# Shaping a nanobody against phosphoribosylformylglycinamidine synthase

A site that mixes nonpolar side chains, opposite charges and an exposed strand edge poses a chemical problem: a binder must displace water while compensating the polar groups it covers. Here such a site lies on phosphoribosylformylglycinamidine synthase from Thermoproteaceae. All structures and outcomes below are computed, not measured.

Target sequence: MKYAVYLNVTYKPSIRDPEGETISKDLLGRLGYSVEVRAGKCLVLVIDAQSPEEAASNALKIAKEARLGNPNVHVVEVLKVAPL

Starting nanobody: QVQLQESGGGLVQPGGSLRLSCAASGRTSSFLQSGWFRQAPGKGREFVASISSDGGFIDYTDSVKGRFTISRDNAKNTMYLQMNNLKPEDTATYYCARSTVLSLFPDESDFDHWGQGTQVTVSS

Predicted starting complex, target first:
Amino acid sequence: MKYAVYLNVTYKPSIRDPEGETISKDLLGRLGYSVEVRAGKCLVLVIDAQSPEEAASNALKIAKEARLGNPNVHVVEVLKVAPL
Amino acid sequence: QVQLQESGGGLVQPGGSLRLSCAASGRTSSFLQSGWFRQAPGKGREFVASISSDGGFIDYTDSVKGRFTISRDNAKNTMYLQMNNLKPEDTATYYCARSTVLSLFPDESDFDHWGQGTQVTVSS
Repeated sequence: MKYAVYLNVTYKPSIRDPEGETISKDLLGRLGYSVEVRAGKCLVLVIDAQSPEEAASNALKIAKEARLGNPNVHVVEVLKVAPL
Repeated sequence: QVQLQESGGGLVQPGGSLRLSCAASGRTSSFLQSGWFRQAPGKGREFVASISSDGGFIDYTDSVKGRFTISRDNAKNTMYLQMNNLKPEDTATYYCARSTVLSLFPDESDFDHWGQGTQVTVSS
């Protein structure tokens, strides 16, 4: 069965996020909002698996092998697994 | 709420082995990964190993790779850490933990349920 596994890649909270800062200051701040922003990328992996749990584990195995993200600066987490 | 209880710690000589157990009891909520962390006196708690709830994704900190093996027995609701070729620098309190977040690089802040810890001392 095919699953869409949503991997969210963001900077660790302790790491400066220039894209989020630019959005917060230069976009939202100019509109009068005081909102902190963290920017990231969502990678959707289409995986054949026998369960959502297996799909998530396999997606993380692929991400580790492909070196998706840097452990010193990124958080990479499974947000959602959806059947297709 | 889930309750986690570690066991299997003790005093061992360098080169020895220990097997830690983490038994879960009480009302269990969904969880996506379990892990072992350790804390030496005067230091922060550091990641040792993790295993996804299905057992399909396992990770280790570099200093224990090839020496430690994490595993789980879902029928017994128990997670294990087999520790071989123990070294003095492995001396610490070992904590088991569970998380509702499944991540590529498990971190202490991802885990929201913790055991009370078991002492491992490696000394001649």

Numbering runs sequentially along each chain, without an antibody scheme. The binder's CDR2 loop meets the target helix spanning Glu53 to Lys64, while CDR3 follows the strand around Val76 and reaches the loop at Pro71. Each mutant is made from, and compared with, the best design so far, called the incumbent.

## 1. Gly56Ser + Phe105Gln

Predicted binding under Gly56Ser + Phe105Gln is impaired, so the starting design stays. Binder Phe105 rests against target Gly69, Asn70 and Pro71; glutamine keeps only Pro71 and hydrogen-bonds to target Lys12. Serine adds a hydrogen bond to target Lys61, but binder Asp59 loses its salt bridge to target Lys64. The new polar contacts may not repay these losses.

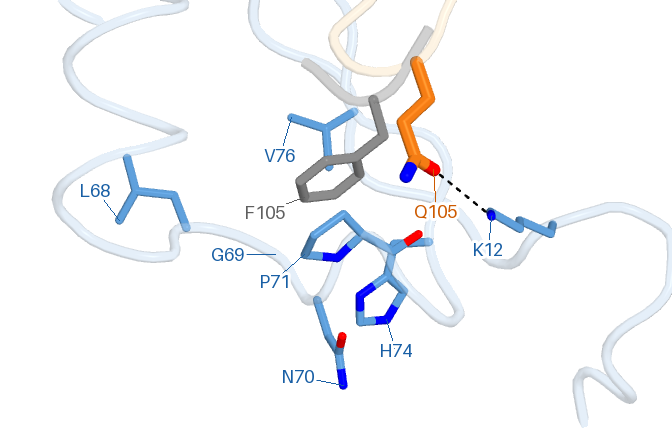
Phe105Gln near target Lys12 and Pro71, with the old side chain gray, the new one orange and target residues blue. Dashes in these pictures mark polar contacts in a single prediction; the discussion ignores those that don't recur across predictions.

## 2. Ser53Arg + Ser103Arg

Ser53Arg + Ser103Arg, when placed in the incumbent, favorably shifts predicted binding. Binder position 53, previously without a steady partner, forms a salt bridge to target Glu53. At binder position 103, arginine keeps serine's contact with target Glu77, adds a salt bridge to it and lies along Val75 and Val76. Charge pairing and broader packing plausibly both help. Both edits are carried forward.

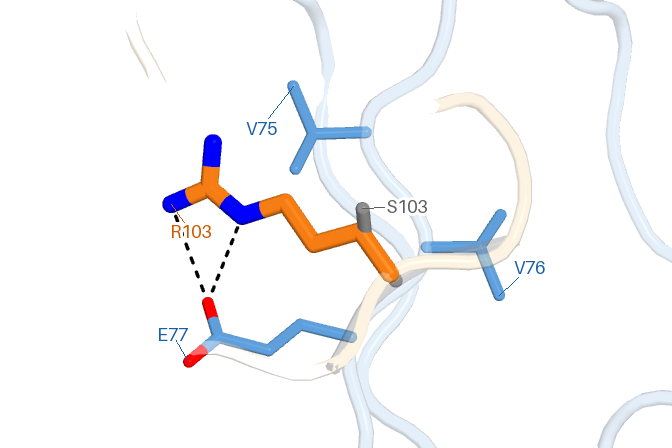
Ser103Arg beside target Val75, Val76 and Glu77.

## 3. Arg103Tyr + Phe105Tyr

Consider Arg103Tyr + Phe105Tyr, which tends to leave modelled binding alone. Binder Tyr103 gives up the salt bridge but still covers target Val75 and Glu77. Binder Tyr105 keeps target Pro71 and hydrogen-bonds to the Leu68 backbone. Either both edits are tolerated or their effects cancel. The incumbent stays.

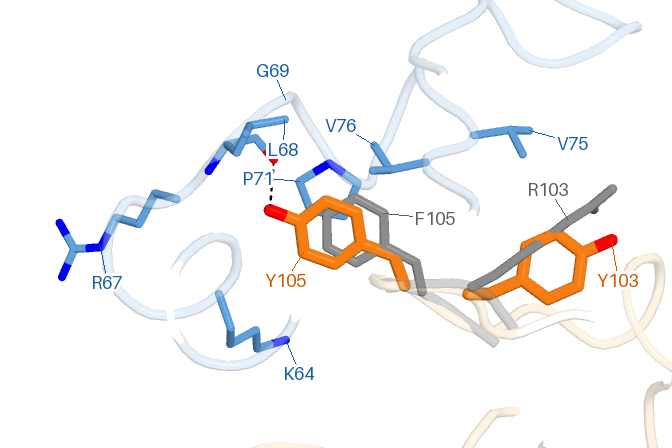
Arg103Tyr + Phe105Tyr with target Leu68, Pro71 and Val75.

## 4. Phe57Leu + Leu104Arg

Computed binding under Phe57Leu + Leu104Arg is severely impaired. In the incumbent, binder Phe57 and Leu104 both lean on target Leu60 and Lys64. The mutant cannot be placed reliably, so its contacts are unknown. Shrinking the ring and putting charge in a largely nonpolar spot are plausible costs, and neither edit is kept.

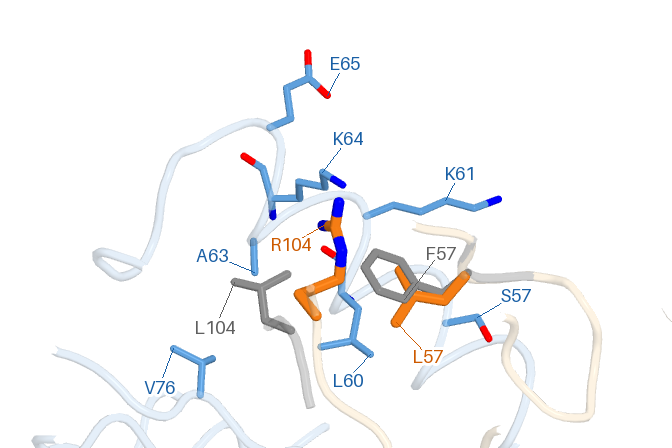
Phe57Leu + Leu104Arg, laid onto the incumbent's pose, near target Leu60, Ala63 and Lys64.

## 5. Arg53His + Phe105Tyr

Arg53His + Phe105Tyr leaves predicted binding about where it was. Histidine loses the salt bridge to target Glu53, while tyrosine again hydrogen-bonds to the target's Leu68 backbone. That bridge may contribute little, unless tyrosine compensates for it. The incumbent is unchanged.

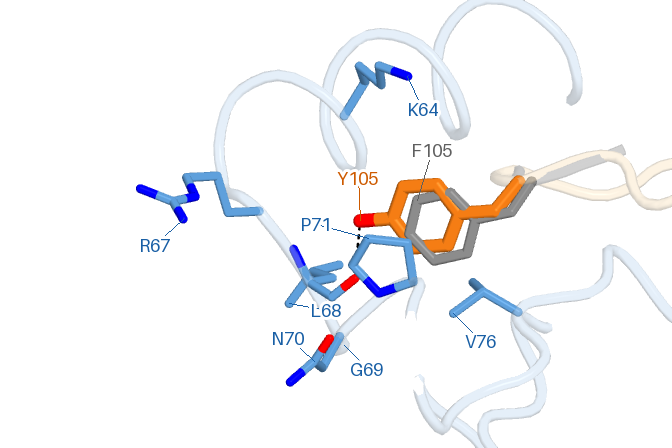
Phe105Tyr beside target Leu68, Pro71 and Val76.

## 6. Arg53His + Gly56Asn

Consider Arg53His + Gly56Asn, which is expected to leave binding much the same. Histidine now hydrogen-bonds to target Glu53 in place of the salt bridge. Where glycine bonds to target Lys61 through its backbone, asparagine hydrogen-bonds to Ser57, Asn58 and Lys61, but binder Ser52 loses its bond to target Ser57. This looks like an even exchange, and the incumbent stays.

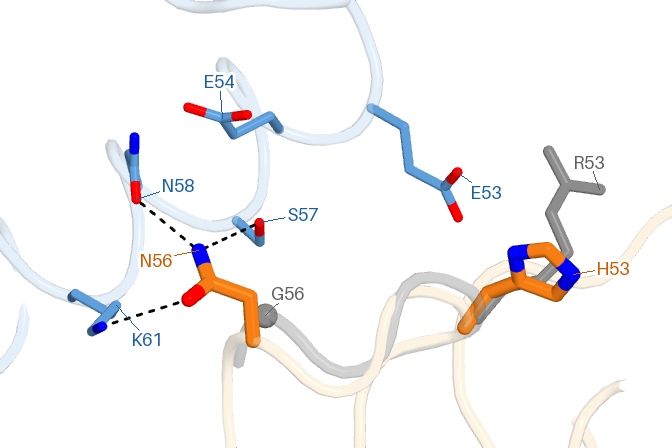
Arg53His + Gly56Asn along target Glu53, Ser57, Asn58 and Lys61.

## 7. Gly56Ser + Leu104Tyr

Predicted binding under Gly56Ser + Leu104Tyr is greatly impaired, and the pair is dropped. Binder Leu104 normally fits among target Leu60, Ala63, Lys64 and Val76. Tyrosine may be too bulky there, but the mutant has no dependable bound structure, and serine's share is unresolved.

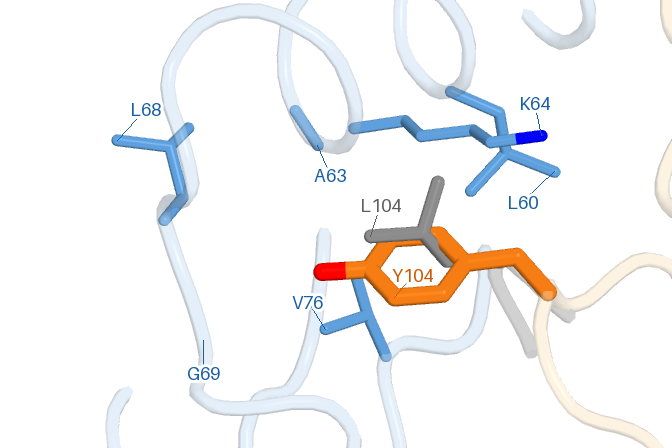
Leu104Tyr among target Leu60, Ala63, Lys64 and Val76.

## 8. Gly56Ser + Asp59Arg

Gly56Ser + Asp59Arg shifts computed binding sharply for the worse. The binder's salt bridge to target Lys64 gives way to neighboring positive charges, and binder Leu104 loses touch with target Leu60. Repulsion probably outweighs serine's new hydrogen bond to target Ser57. The incumbent stands.

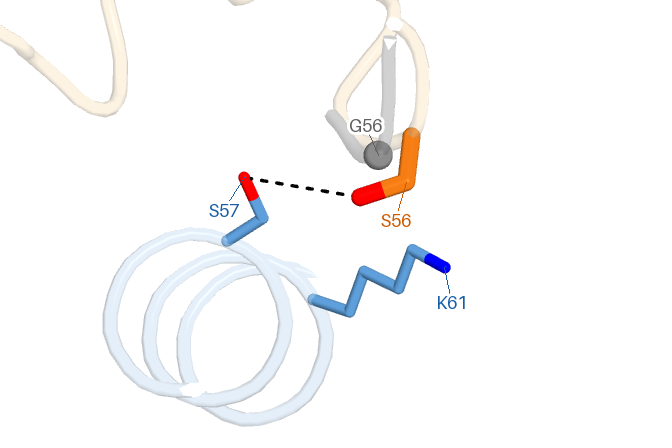
Gly56Ser beside target Ser57 and Lys61.

## 9. Leu102His + Phe105Asp

Consider Leu102His + Phe105Asp, which is predicted to worsen binding greatly. Histidine preserves the backbone hydrogen bond to target Val78 but loses leucine's packing against it. Aspartate retains only target Pro71 from the ring's contacts. Both edits replace nonpolar surface with polar groups, a likely cost, and both are discarded.

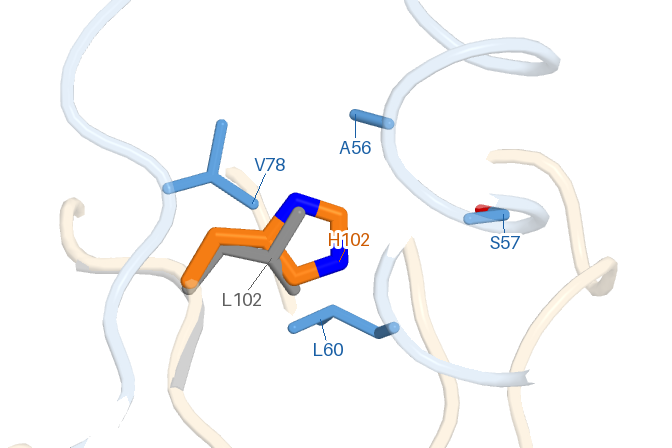
Leu102His near target Ala56, Leu60 and Val78.

## 10. Asp54His + Gly56Ala

Modelled binding under Asp54His + Gly56Ala is impaired. Histidine lies against target Glu53 and Glu54 but lacks aspartate's hydrogen bond to Ser57. Alanine merely grazes the helix, without glycine's backbone bond to target Lys61. Lost hydrogen bonding may explain the decline, and the incumbent remains.

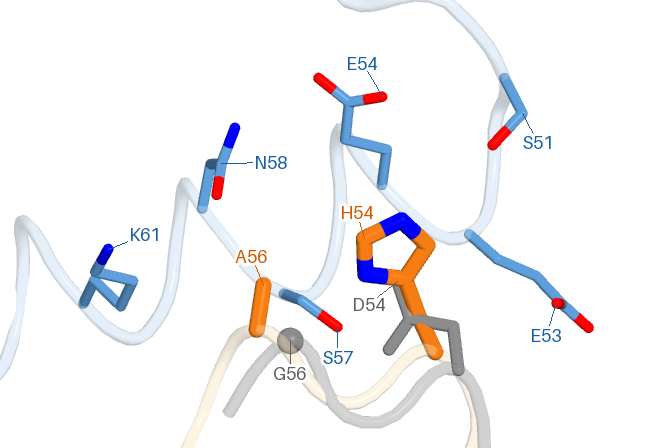
Asp54His + Gly56Ala near target Glu53, Glu54, Ser57 and Lys61.

## 11. Arg53Gly + Leu104Arg

Arg53Gly + Leu104Arg, placed in the incumbent, shifts predicted binding very unfavorably. Glycine forfeits the bridge to target Glu53. Binder Arg104 loses leucine's packing and backbone bond to target Val76, and brings positive charge near target Lys64. The binder shifts position and its Asp59 salt bridge breaks, suggesting disruption beyond the edited sites. Neither edit survives.

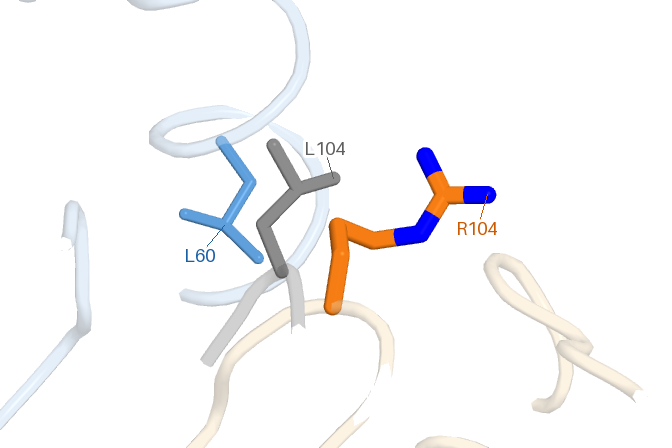
Leu104Arg near target Leu60, with the old binder laid onto the new pose.

## 12. Arg53Gly + Arg103Ser

Consider Arg53Gly + Arg103Ser, which tends to worsen computed binding. The salt bridges to target Glu53 and Glu77 disappear, and serine only brushes the strand that arginine covers. The result mirrors the gain in mutant 2, and the arginines stay.

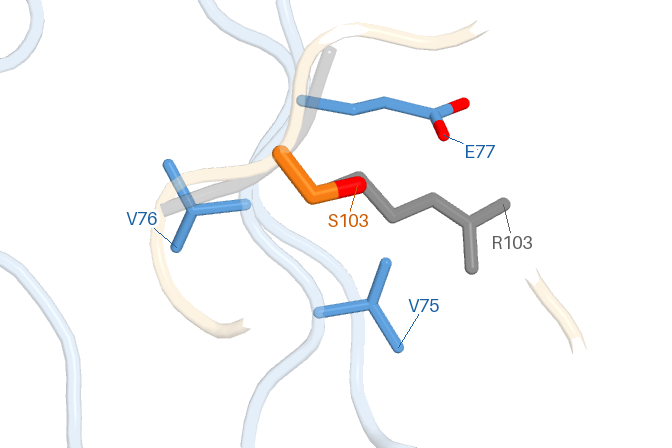
Arg103Ser beside target Val75, Val76 and Glu77.

## 13. Asp54Tyr + Leu102Ala

Expected binding under Asp54Tyr + Leu102Ala is heavily impaired. No trustworthy arrangement emerges, so only the old contacts guide interpretation. Alanine is probably too short to replace leucine against target Leu60 and Val78, while tyrosine removes the carboxylate that bonds to target Ser57. The incumbent holds.

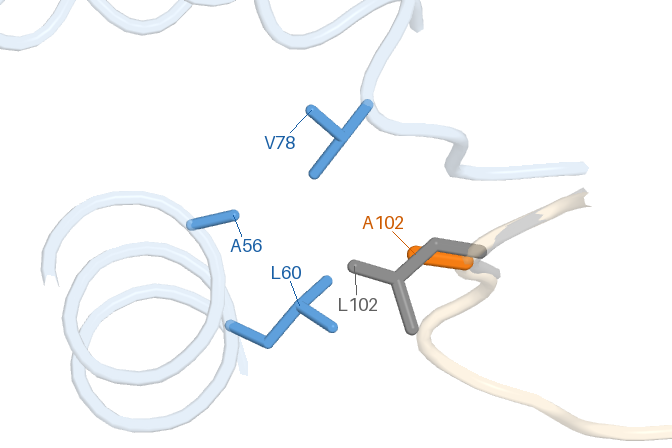
Leu102Ala near target Ala56, Leu60 and Val78.

## 14. Gly56Ser + Arg103Glu

Gly56Ser + Arg103Glu moves predicted binding steeply downward and is set aside. Glutamate still touches target Glu77, but presents a like charge where arginine forms a salt bridge. Serine again adds a hydrogen bond to target Ser57. Charge reversal is the likelier cause, although it is not isolated.

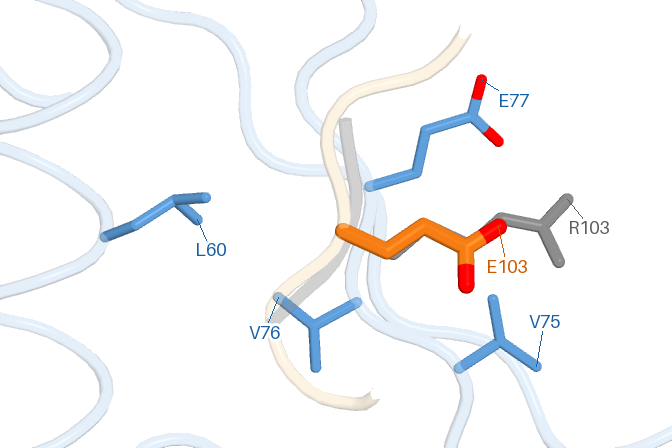
Arg103Glu beside target Val75, Val76 and Glu77.

## 15. Thr100Asp + Arg103Ser

Consider Thr100Asp + Arg103Ser, which is modelled to weaken binding. Binder position 100 has no steady target contact before or after. Serine gives up the salt bridge to target Glu77 and most strand packing, which probably explains the resemblance to mutant 12. The incumbent stays.

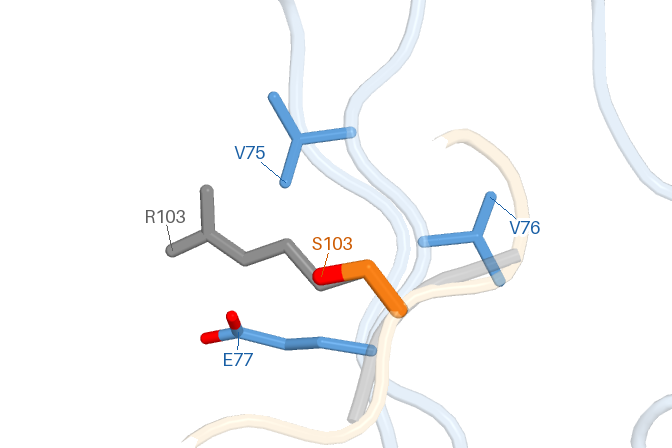
Arg103Ser with target Val75, Val76 and Glu77.

## 16. Leu104Pro + Phe105Gly

Predicted binding under Leu104Pro + Phe105Gly is severely impaired, and the mutant's placement is uncertain. Proline lacks an amide hydrogen and constrains the chain, so it may disrupt backbone pairing with target Val76. Glycine removes the ring that covers target Pro71. Neither is adopted.

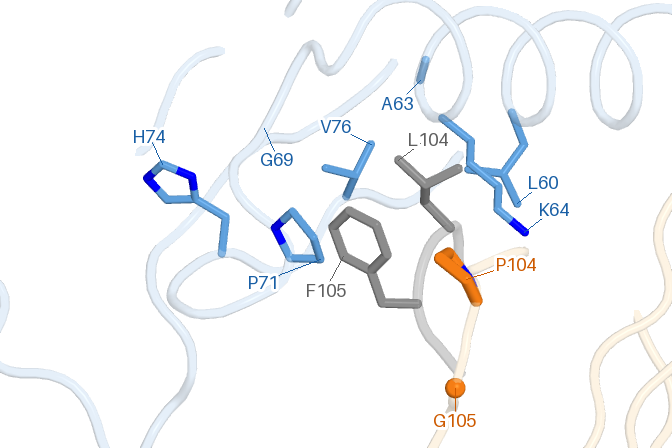
Leu104Pro + Phe105Gly near target Leu60, Pro71 and Val76.

## 17. Val101Thr + Asp110Thr

Val101Thr + Asp110Thr, placed in the incumbent, favorably shifts computed binding. Binder Thr101 rests against target Glu77 as valine does, binder position 110 still has no steady partner, and binder Arg103 loses contact with target Val76. These contacts do not explain the gain. Both CDR3 edits are carried forward.

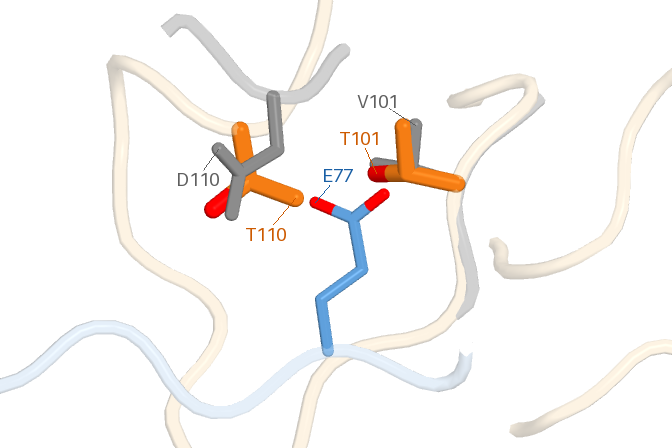
Val101Thr + Asp110Thr with target Glu77.

## 18. Phe57Pro + Thr101Ser

Consider Phe57Pro + Thr101Ser, which is predicted to worsen binding drastically. Phenylalanine spans target Ser57, Leu60, Lys61 and Lys64, whereas proline reaches only Leu60. Binder Ser52 and Asp54 lose their hydrogen bonds to target Ser57, though Asp54 gains a backbone bond there. The new serine's hydrogen bond to target Glu77 apparently cannot compensate, and the incumbent stays.

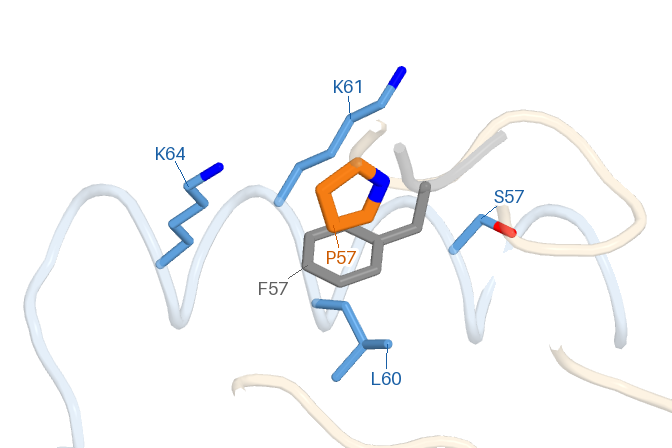
Phe57Pro against target Ser57, Leu60, Lys61 and Lys64.

## What this target wants from a binder

The best design carries Ser53Arg + Val101Thr + Ser103Arg + Asp110Thr. It is predicted to bind far better than the start, with a confidently modelled interface.

Final sequence: QVQLQESGGGLVQPGGSLRLSCAASGRTSSFLQSGWFRQAPGKGREFVASISRDGGFIDYTDSVKGRFTISRDNAKNTMYLQMNNLKPEDTATYYCARSTTLRLFPDESTFDHWGQGTQVTVSS

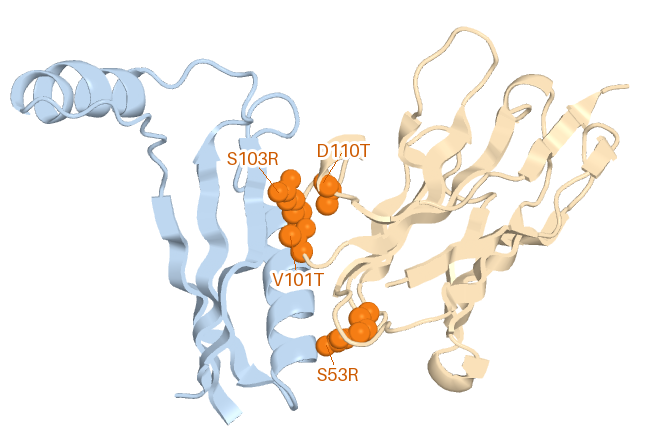
The final complex, with the target pale blue, the binder pale orange and side chains that differ from the start as orange spheres.

Because the edits come in pairs, preferences at single positions are inferences. The predictions favor a nonpolar core: binder Leu102 and Leu104, whose backbones pair with target Val78 and Val76, flanked by binder Phe57 on the helix and phenylalanine or tyrosine at 105 on the loop.

Around this core they favor complementary charges, with binder Asp59 facing target Lys64 and binder Arg103 facing target Glu77. Tyrosine's apparent tolerance at 103 suggests that packing matters there too. Binder Asp54 supplies a hydrogen bond to the helix, while histidine at 53 and asparagine at 56 appear acceptable. Threonines at 101 and 110 are favored together, for unclear reasons.

The predictions disfavor like charges at binder positions 59 and 103 opposite their target partners, loss of the aromatic rings at 57 and 105, a small or polar residue at 102, and arginine, tyrosine or proline in place of Leu104.